# An antibody Fv against a DUF3126 protein

The starting design is an antibody Fv that sits, mainly through its light chain, against a helix and a neighbouring loop and strand of a DUF3126 domain-containing protein from Acetobacteraceae. All structures and binding effects here are computed predictions, and experiments might show something different.

Target: MSTISSSEIARLQVCLRRLLDSKGLTVNPPPRPGLSVEIAVNGEVVGTVHRDEDEGEVSYAINLVVLEEDLPATAGK

Starting design: VH: EVQLQQSGPELVKPGASVKISCKASGYTFTDYAMNWVKQSHGKNLEWIGLIDPKKDIIRYNQKFKGKATLTVDKSSRTAYMELLSLTSEDSAVYYCARMEVVLEKLDVWGAGTTVTVSS VL: DIQMTQTTSSLSASLGDRVTISCRASQDIFRDLHWYQQKPDGTVNLLIFYAQFLESGVPSRFSGSGSGTDYSLTISNLEQEDIATYFCQQIDDYPWTFGGGTKLEIK

Backbone model:
Amino acid sequence: MSTISSSEIARLQVCLRRLLDSKGLTVNPPPRPGLSVEIAVNGEVVGTVHRDEDEGEVSYAINLVVLEEDLPATAGK
Amino acid sequence: EVQLQQSGPELVKPGASVKISCKASGYTFTDYAMNWVKQSHGKNLEWIGLIDPKKDIIRYNQKFKGKATLTVDKSSRTAYMELLSLTSEDSAVYYCARMEVVLEKLDVWGAGTTVTVSS
Amino acid sequence: DIQMTQTTSSLSASLGDRVTISCRASQDIFRDLHWYQQKPDGTVNLLIFYAQFLESGVPSRFSGSGSGTDYSLTISNLEQEDIATYFCQQIDDYPWTFGGGTKLEIK
């Protein structure tokens, strides 16, 4: 249970909005206990956040997911 | 204990100016920005502006440019707001509020300073 | 300027009730919204930050929700000490603006 606090979630949102230049980015608590903190853009979930601690240093791993159906279609080959 | 102690009530004449103080204690003064908020008629809140003593940045609500002047004295850990050219519309309670700068939340407020402009 | 509207200016409820206070923004504010409580003696407390997160030391009967233009503050199991006026504040764009406040009374 690598819990990410409300303060951490809000600060991640501020950080990621700046880092990724995306005002529509939100960082949201898990939908229920045991699930991951989610990243959404304009309400669409695009990834997850995982807290890691190594030798007393805390970091946050960001996983973005792009589905094949969301890739732009190529015009005939 | 974090505290913001505001100066006492002011009764002033139209056209005069007044300077309100807000003395901070219990935290590192330069780590937080100081905001000022006007409350009219015991209800409506208006953000006047903020001053960041570390970055030496002042931001005003455009509505209050020319009316309010924000300053700080870092050595006394005191923020000031001067109100100029007072009219009856400036009669209000004025709050200082400390802003946590990452999340921009006003996490500690003073008790307010009542300014009454006589007619 | 972003306008914040709290259409309910005064609300009466009984002890133990669940109360919801609404706040509407004139444009999407991306959950960049805080809730404040002003007690009758004038004391102001931060309750909720970024629409949904509880400030440290605030009772868990307070919660916030919303997105886009529509936000709400909920008080479950209303207590006597919750008599206050509640304000939303947007922090999406300068100038910061507040809602007109909702005064909560026990009846």
């Amino acid at each position: 249970m690598s819990t990410i606090s409300s303060s951490e979630i809000a600060r991640l949102q501020v950080c990621l909005r700046r880092l990724l230049d995306s005002k529509g980015l939100t960082v949201n608590p898990p939908p229920r206990p045991g699930l991951s903190v989610e990243i959404a853009v304009n309400g669409e979930v695009v990834g997850t956040v995982h807290r890691d601690e190594d030798e007393g240093e805390v970091s946050y791993a960001i996983n973005l997911v792009v589905l094949e159906e969301d890739l732009p279609a190529t015009a005939g080959k | 204990e974090v505290q913001l102690q505001q100066s006492g009530p002011e009764l002033v004449k139209p056209g005069a100016s007044v300077k309100i103080s807000c003395k901070a204690s219990g935290y590192t003064f330069t780590d937080y920005a100081m905001n000022w908020v006007k409350q009219s008629h015991g209800k409506n809140l208006e953000w006047i502006g903020l001053i960041d003593p570390k970055k030496d940045i002042i931001r005003y609500n455009q509505k209050f440019k020319g009316k309010a002047t924000l300053t700080v004295d870092k050595s006394s850990r005191t923020a000031y707001m001067e109100l100029l050219s007072l009219t009856s519309e400036d009669s209000a309670v004025y709050y200082c509020a400390r802003m946590e700068v990452v999340l921009e939340k006003l996490d500690v407020w003073g008790a307010g300073t009542t300014v009454t402009v006589s007619s | 300027d972003i306008q914040m509207t709290q259409t309910t200016s005064s609300l009466s409820a009984s002890l133990g009730d669940r109360v919801t206070i609404s706040c509407r923004a004139s444009q999407d504010i991306f959950r960049d919204l805080h809730w404040y409580q002003q007690k009758p003696d004038g004391t102001v407390n931060l309750l909720i930050f970024y629409a949904q997160f509880l400030e440290s030391g605030v009772p868990s009967r307070f919660s916030g929700s919303g997105s886009g233009t529509d936000y709400s503050l909920t008080i479950s199991n209303l207590e006597q000490e919750d008599i206050a006026t509640y304000f939303c504040q947007q922090i999406d764009d300068y100038p910061w603006t507040f809602g007109g406040g909702t005064k909560l009374e026990i009846k």

Numbering runs sequentially along each chain, not by an antibody scheme, and binder residues are marked heavy or light. Heavy V102 and L103 lean on the target helix, as does light F49, while light F53 lies between that helix and target P29. Light F30, D32 and D92 gather around two basic target residues, R17 and K23.

## The light-chain loops

Light D92, in CDR-L3, meets target K23 through a salt bridge and a backbone hydrogen bond. Built from the starting design, the light D92Y variant is predicted to be neither a stronger nor a weaker binder. The tyrosine keeps the backbone bond and lies against the lysine, which may offset the lost charge pair. Light F30 loses touch with target K23, and light F49 with target A10. The starting design remains the parent sequence, the best design so far, which is replaced only when a variant improves on it.

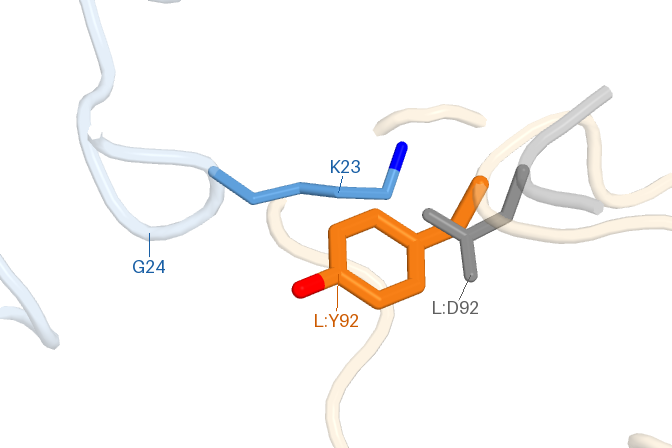
Light D92Y beside target K23 and G24, with the old side chain gray, the new one orange and target residues blue. The close-ups each come from a single predicted structure, whose polar contacts are dashed; a bond that most other predictions lack is treated as absent in the text.

Light F53Y adds a hydroxyl to the CDR-L2 ring that rests against target S6, I9, A10 and P29. Predicted binding drops sharply. The variant cannot be placed reliably on the target, so its contacts are unknown, but this largely nonpolar patch may be a poor fit for a longer, more polar side chain.

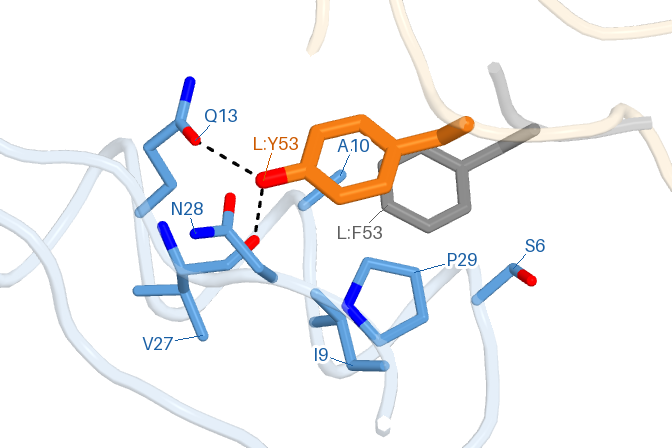
Light F53Y among target S6, I9, A10, Q13 and P29.

Light D32N removes the charge from a CDR-L1 residue that forms a salt bridge with target R17. Judged against the parent sequence, this variant's modelled hold is firmer. The asparagine hydrogen bonds to the same arginine, and light F30 loses contact with target G24. A neutral amide may cost less than a carboxylate to pull out of water, though the contacts alone do not explain the gain. Light D32N is carried forward.

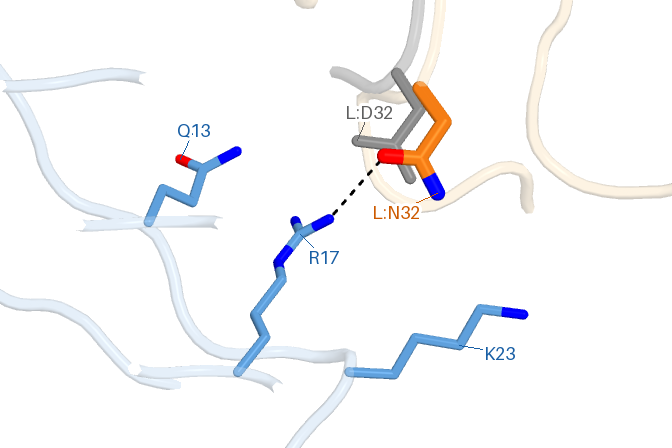
Light D32N near target Q13, R17 and K23.

## Around target R17 and K23

Light F30 lies against target K23 and makes a backbone hydrogen bond to target R17. Once light F30Y is made, the binder is expected to grip about as tightly as the parent sequence does. Both contacts survive, suggesting that the ring does the work and the hydroxyl adds little.

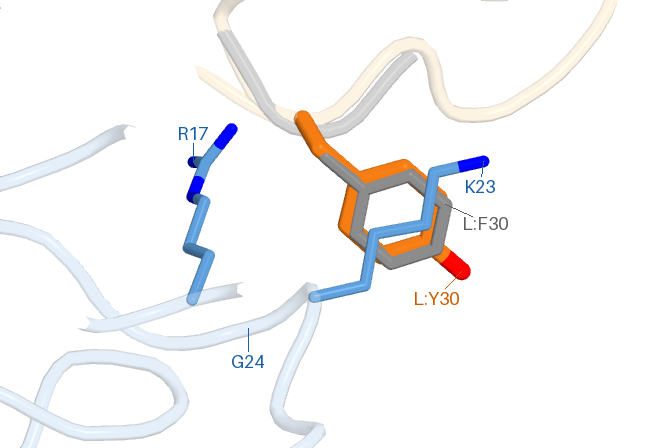
Light F30Y with target R17, K23 and G24.

Light F30H+N32A alters both the ring beside target K23 and the amide bonded to target R17. The change greatly decreases predicted affinity, and no dependable binding arrangement emerges. Histidine is smaller and more polar than phenylalanine, and an alanine side chain cannot hydrogen bond, so either mutation or both could be responsible.

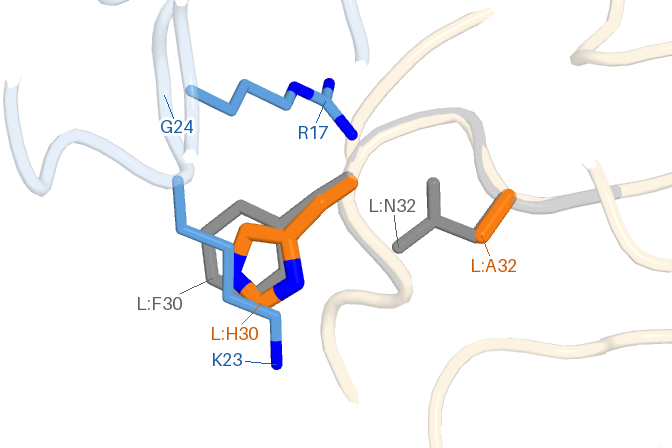
Light F30H+N32A laid onto the parent's pose, with target R17, K23 and G24.

Light D92Y comes up again, now in a parent sequence where the aspartate has its salt bridge to target K23 without the backbone bond. Built from this parent, the variant is predicted to be much the weaker binder, and its position on the target is uncertain. The same mutation is harmless before light D32N. Perhaps the interface can spare one of its salt bridges but not both: tolerance in one background need not transfer to another.

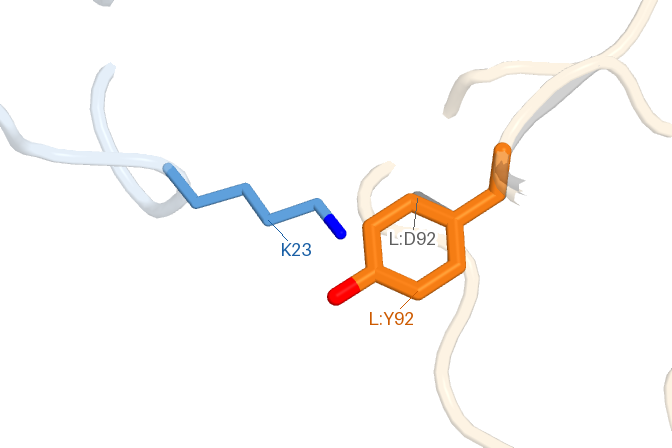
Light D92Y laid onto the parent's pose, beside target K23.

Light F30E puts an acid in place of the aromatic residue that contacts target R17 and K23. Given this mutation, computed binding drops steeply, leaving no trustworthy bound structure. An acid looks attractive beside basic residues, but lysine also has a long hydrocarbon stem, which a ring probably covers better.

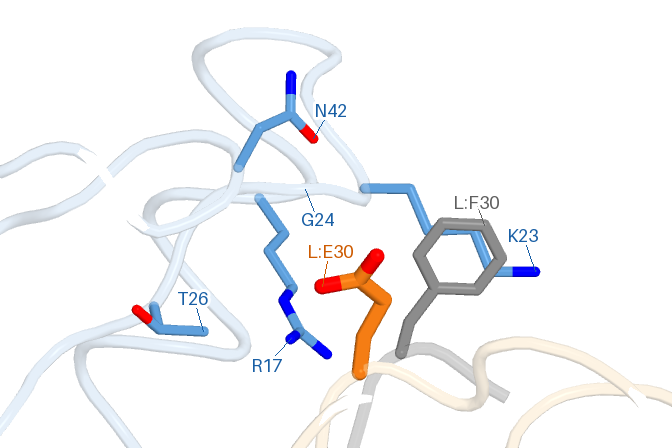
Light F30E near target R17, K23, G24, T26 and N42.

Light D92W trades the salt bridge to target K23 for a bulky indole. Judged against the parent sequence, the variant's predicted hold is far looser. It finds no well-defined seat on the target, plausibly because of the lost charge, the added bulk or both.

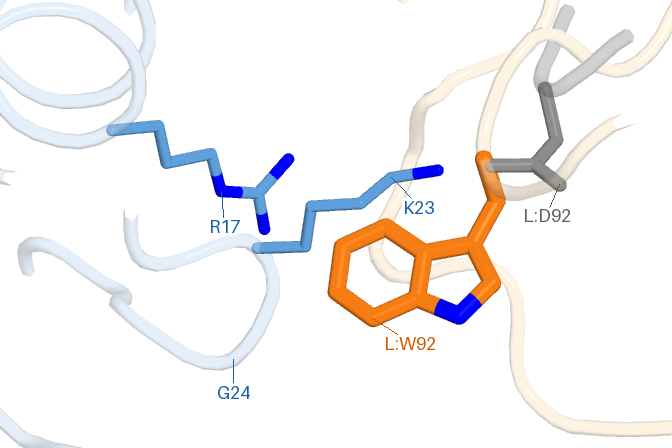
Light D92W with target R17, K23 and G24.

## CDR-L2 and CDR-L3

Light F53Y+L54S changes the ring touching target S6, I9, A10 and P29, along with a leucine that has no consistent target contact. Once both mutations are made, the binder is expected to grip more loosely than the parent sequence does. Light Y53 keeps target I9, A10 and P29 and hydrogen bonds to target Q13 and the backbone of target V27. It leaves target S6, which light S54 only grazes, and heavy V102 loses target R11. The new hydrogen bonds apparently do not repay the lost packing. The setback is milder than with light F53Y alone, but the parent also differs, so light L54S cannot be credited.

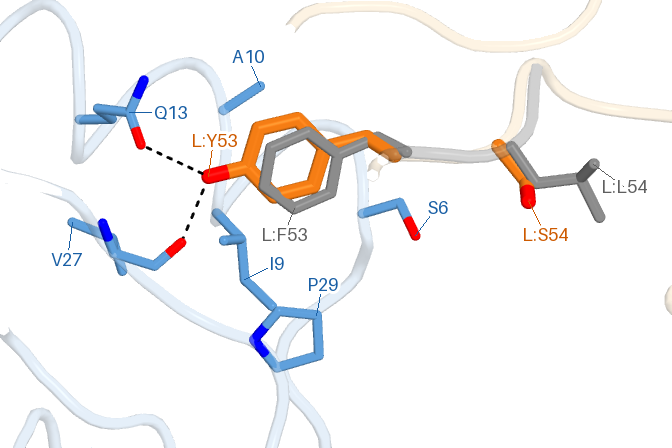
Light F53Y+L54S with target S6, I9, A10, Q13, V27 and P29.

Light D92Q replaces the acid paired with target K23 by a neutral amide. The change sharply decreases modelled affinity, and the complex is too uncertain to yield contacts. Since glutamine fares as poorly as the large rings in this background, charge probably matters more than bulk.

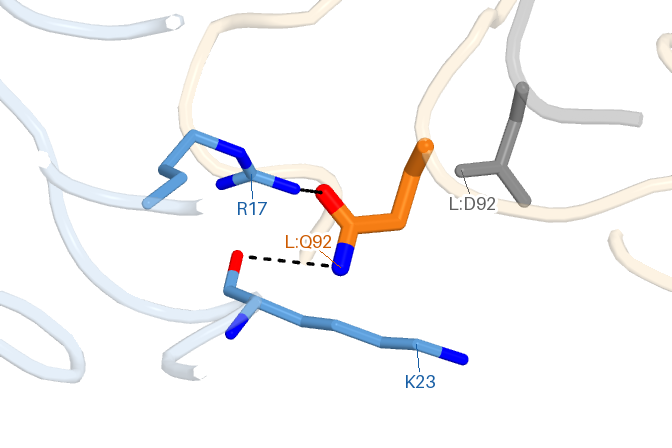
Light D92Q beside target R17 and K23.

Light F53E substitutes a carboxylate for the ring between the target helix and target P29. Built from the parent sequence, this variant is predicted to be by far the weaker binder. No reliable placement is found, as might be expected if a charge must be buried against target I9 and A10.

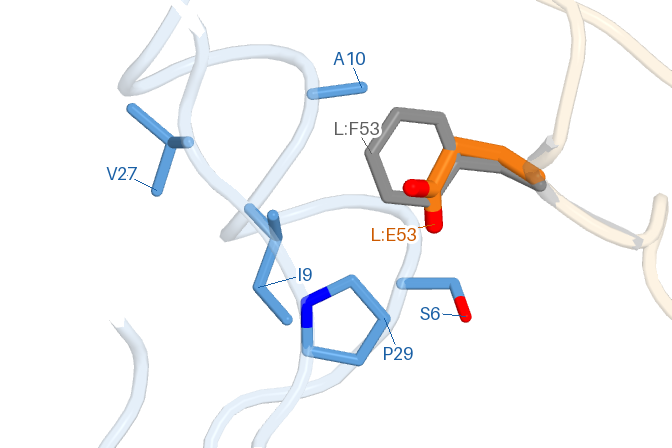
Light F53E laid onto the parent's pose, with target S6, I9, A10, V27 and P29.

## Along the target helix

Light F49, a framework residue, rests on target A10. Given light F49Y, predicted binding stays level. The ring keeps its contact and the tyrosine adds a hydrogen bond to the backbone of target S7, which may merely replace a bond to water.

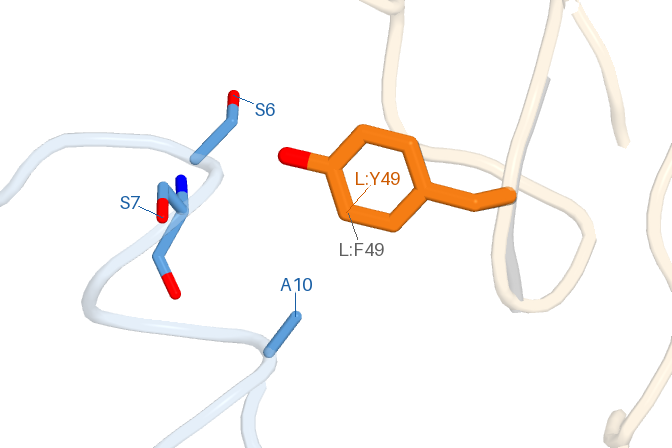
Light F49Y beside target S6, S7 and A10.

Heavy V102I slightly enlarges a CDR-H3 side chain that leans on target R11. Judged against the parent sequence, the computed hold is neither firmer nor looser. Isoleucine touches the same arginine, so the extra carbon seems to find nothing useful. The parent still carries only light D32N.

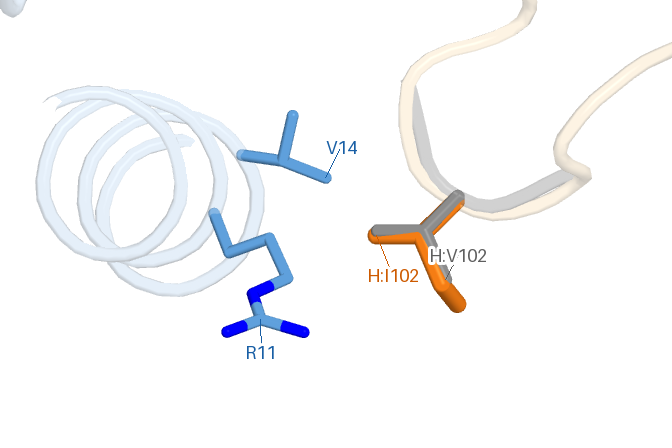
Heavy V102I near target R11 and V14.

## CDR-L1 and its neighbours

Light R31N+F53L changes an arginine that touches target T26 and hydrogen bonds to target N28, together with the ring against target S6, I9, A10 and P29. Once both are made, the binder is predicted to grip more tightly than the parent sequence does. Light L53 keeps all the ring's partners, while light N31 only brushes target R17 and T26. Light F49 gains contact with target S6, and heavy V102 loses target R11. Leucine may fit the patch more snugly, or removing a positive charge near target R17 may ease repulsion. Neither mutation is tested alone, and both are carried forward.

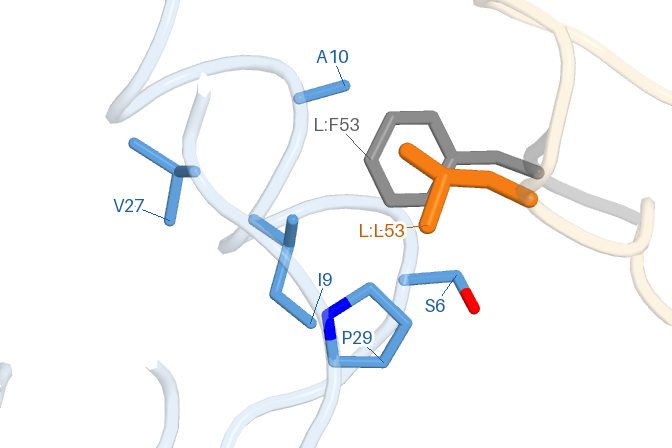
Light F53L among target S6, I9, A10, V27 and P29.

Light F30Q puts a flexible amide where the phenylalanine meets target R17 and K23. The change greatly decreases predicted affinity, with no credible docked arrangement. Glutamine is neutral yet fares like glutamate, which points to loss of the ring as the shared cause.

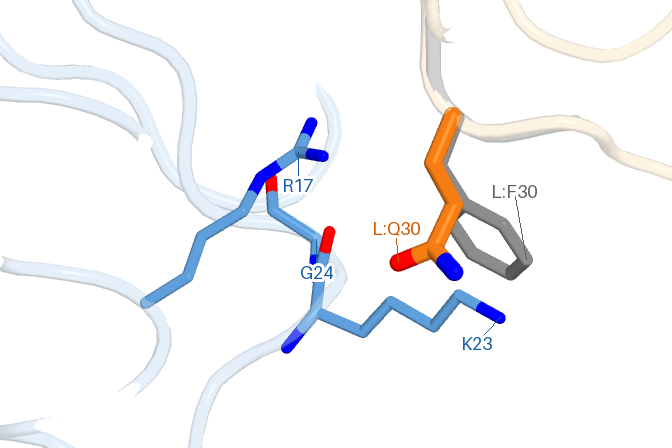
Light F30Q laid onto the parent's pose, with target R17, K23 and G24.

Light N31T replaces the asparagine that skims target R17 and T26. Built from the parent sequence, the variant is modelled as neither stronger nor weaker. Threonine hydrogen bonds to target Q13 and R17, but those bonds may only balance the cost of shedding water, and the mutation is not kept.

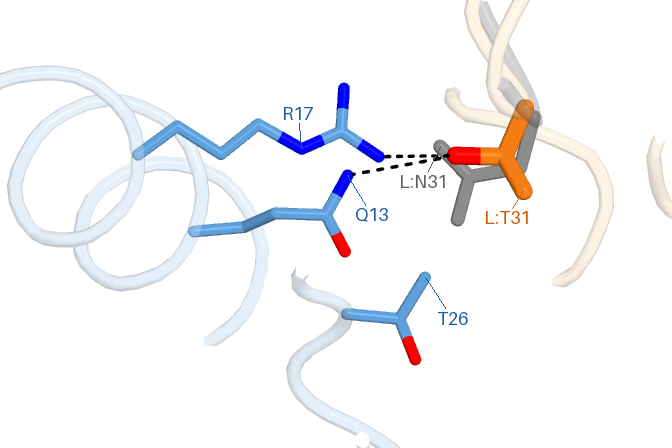
Light N31T with target Q13, R17 and T26.

## The whole interface

The best design overall carries light R31N+D32N+F53L. It is predicted to bind far better than the starting design, with moderate confidence in the modelled interface.

Final design: VH: EVQLQQSGPELVKPGASVKISCKASGYTFTDYAMNWVKQSHGKNLEWIGLIDPKKDIIRYNQKFKGKATLTVDKSSRTAYMELLSLTSEDSAVYYCARMEVVLEKLDVWGAGTTVTVSS VL: DIQMTQTTSSLSASLGDRVTISCRASQDIFNNLHWYQQKPDGTVNLLIFYAQLLESGVPSRFSGSGSGTDYSLTISNLEQEDIATYFCQQIDDYPWTFGGGTKLEIK

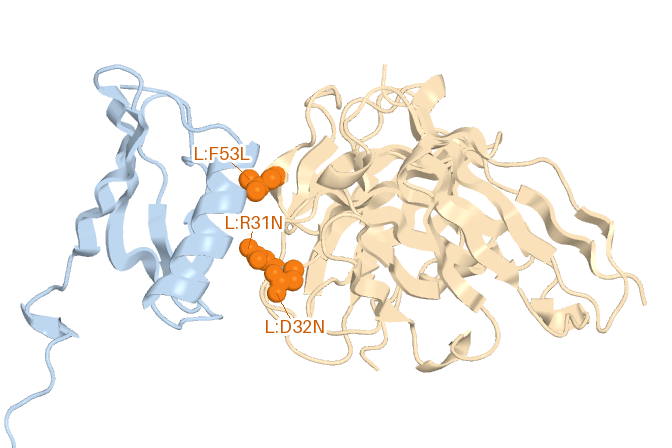
The final complex, with the target pale blue, the binder pale orange and side chains that differ from the start as orange spheres.

The predictions favor a nonpolar side chain at light 53, against target S6, I9, A10 and P29, with leucine in the best design. Around target R17 and K23 they favor phenylalanine or tyrosine at light 30, asparagine at light 32 and, alongside that asparagine, aspartate at light 92. Light F49 and heavy L103 support the interface along the helix, and light Q52 meets target N28 and P29, though these last two binder positions go untested. Conservative swaps appear tolerated at light 49 and heavy 102, and light 31 takes asparagine or threonine.

The predictions argue against tyrosine or glutamate at light 53, flexible polar side chains at light 30, and removing the acids at both light 32 and light 92. They also give little reason to choose a mutation for an extra hydrogen bond alone.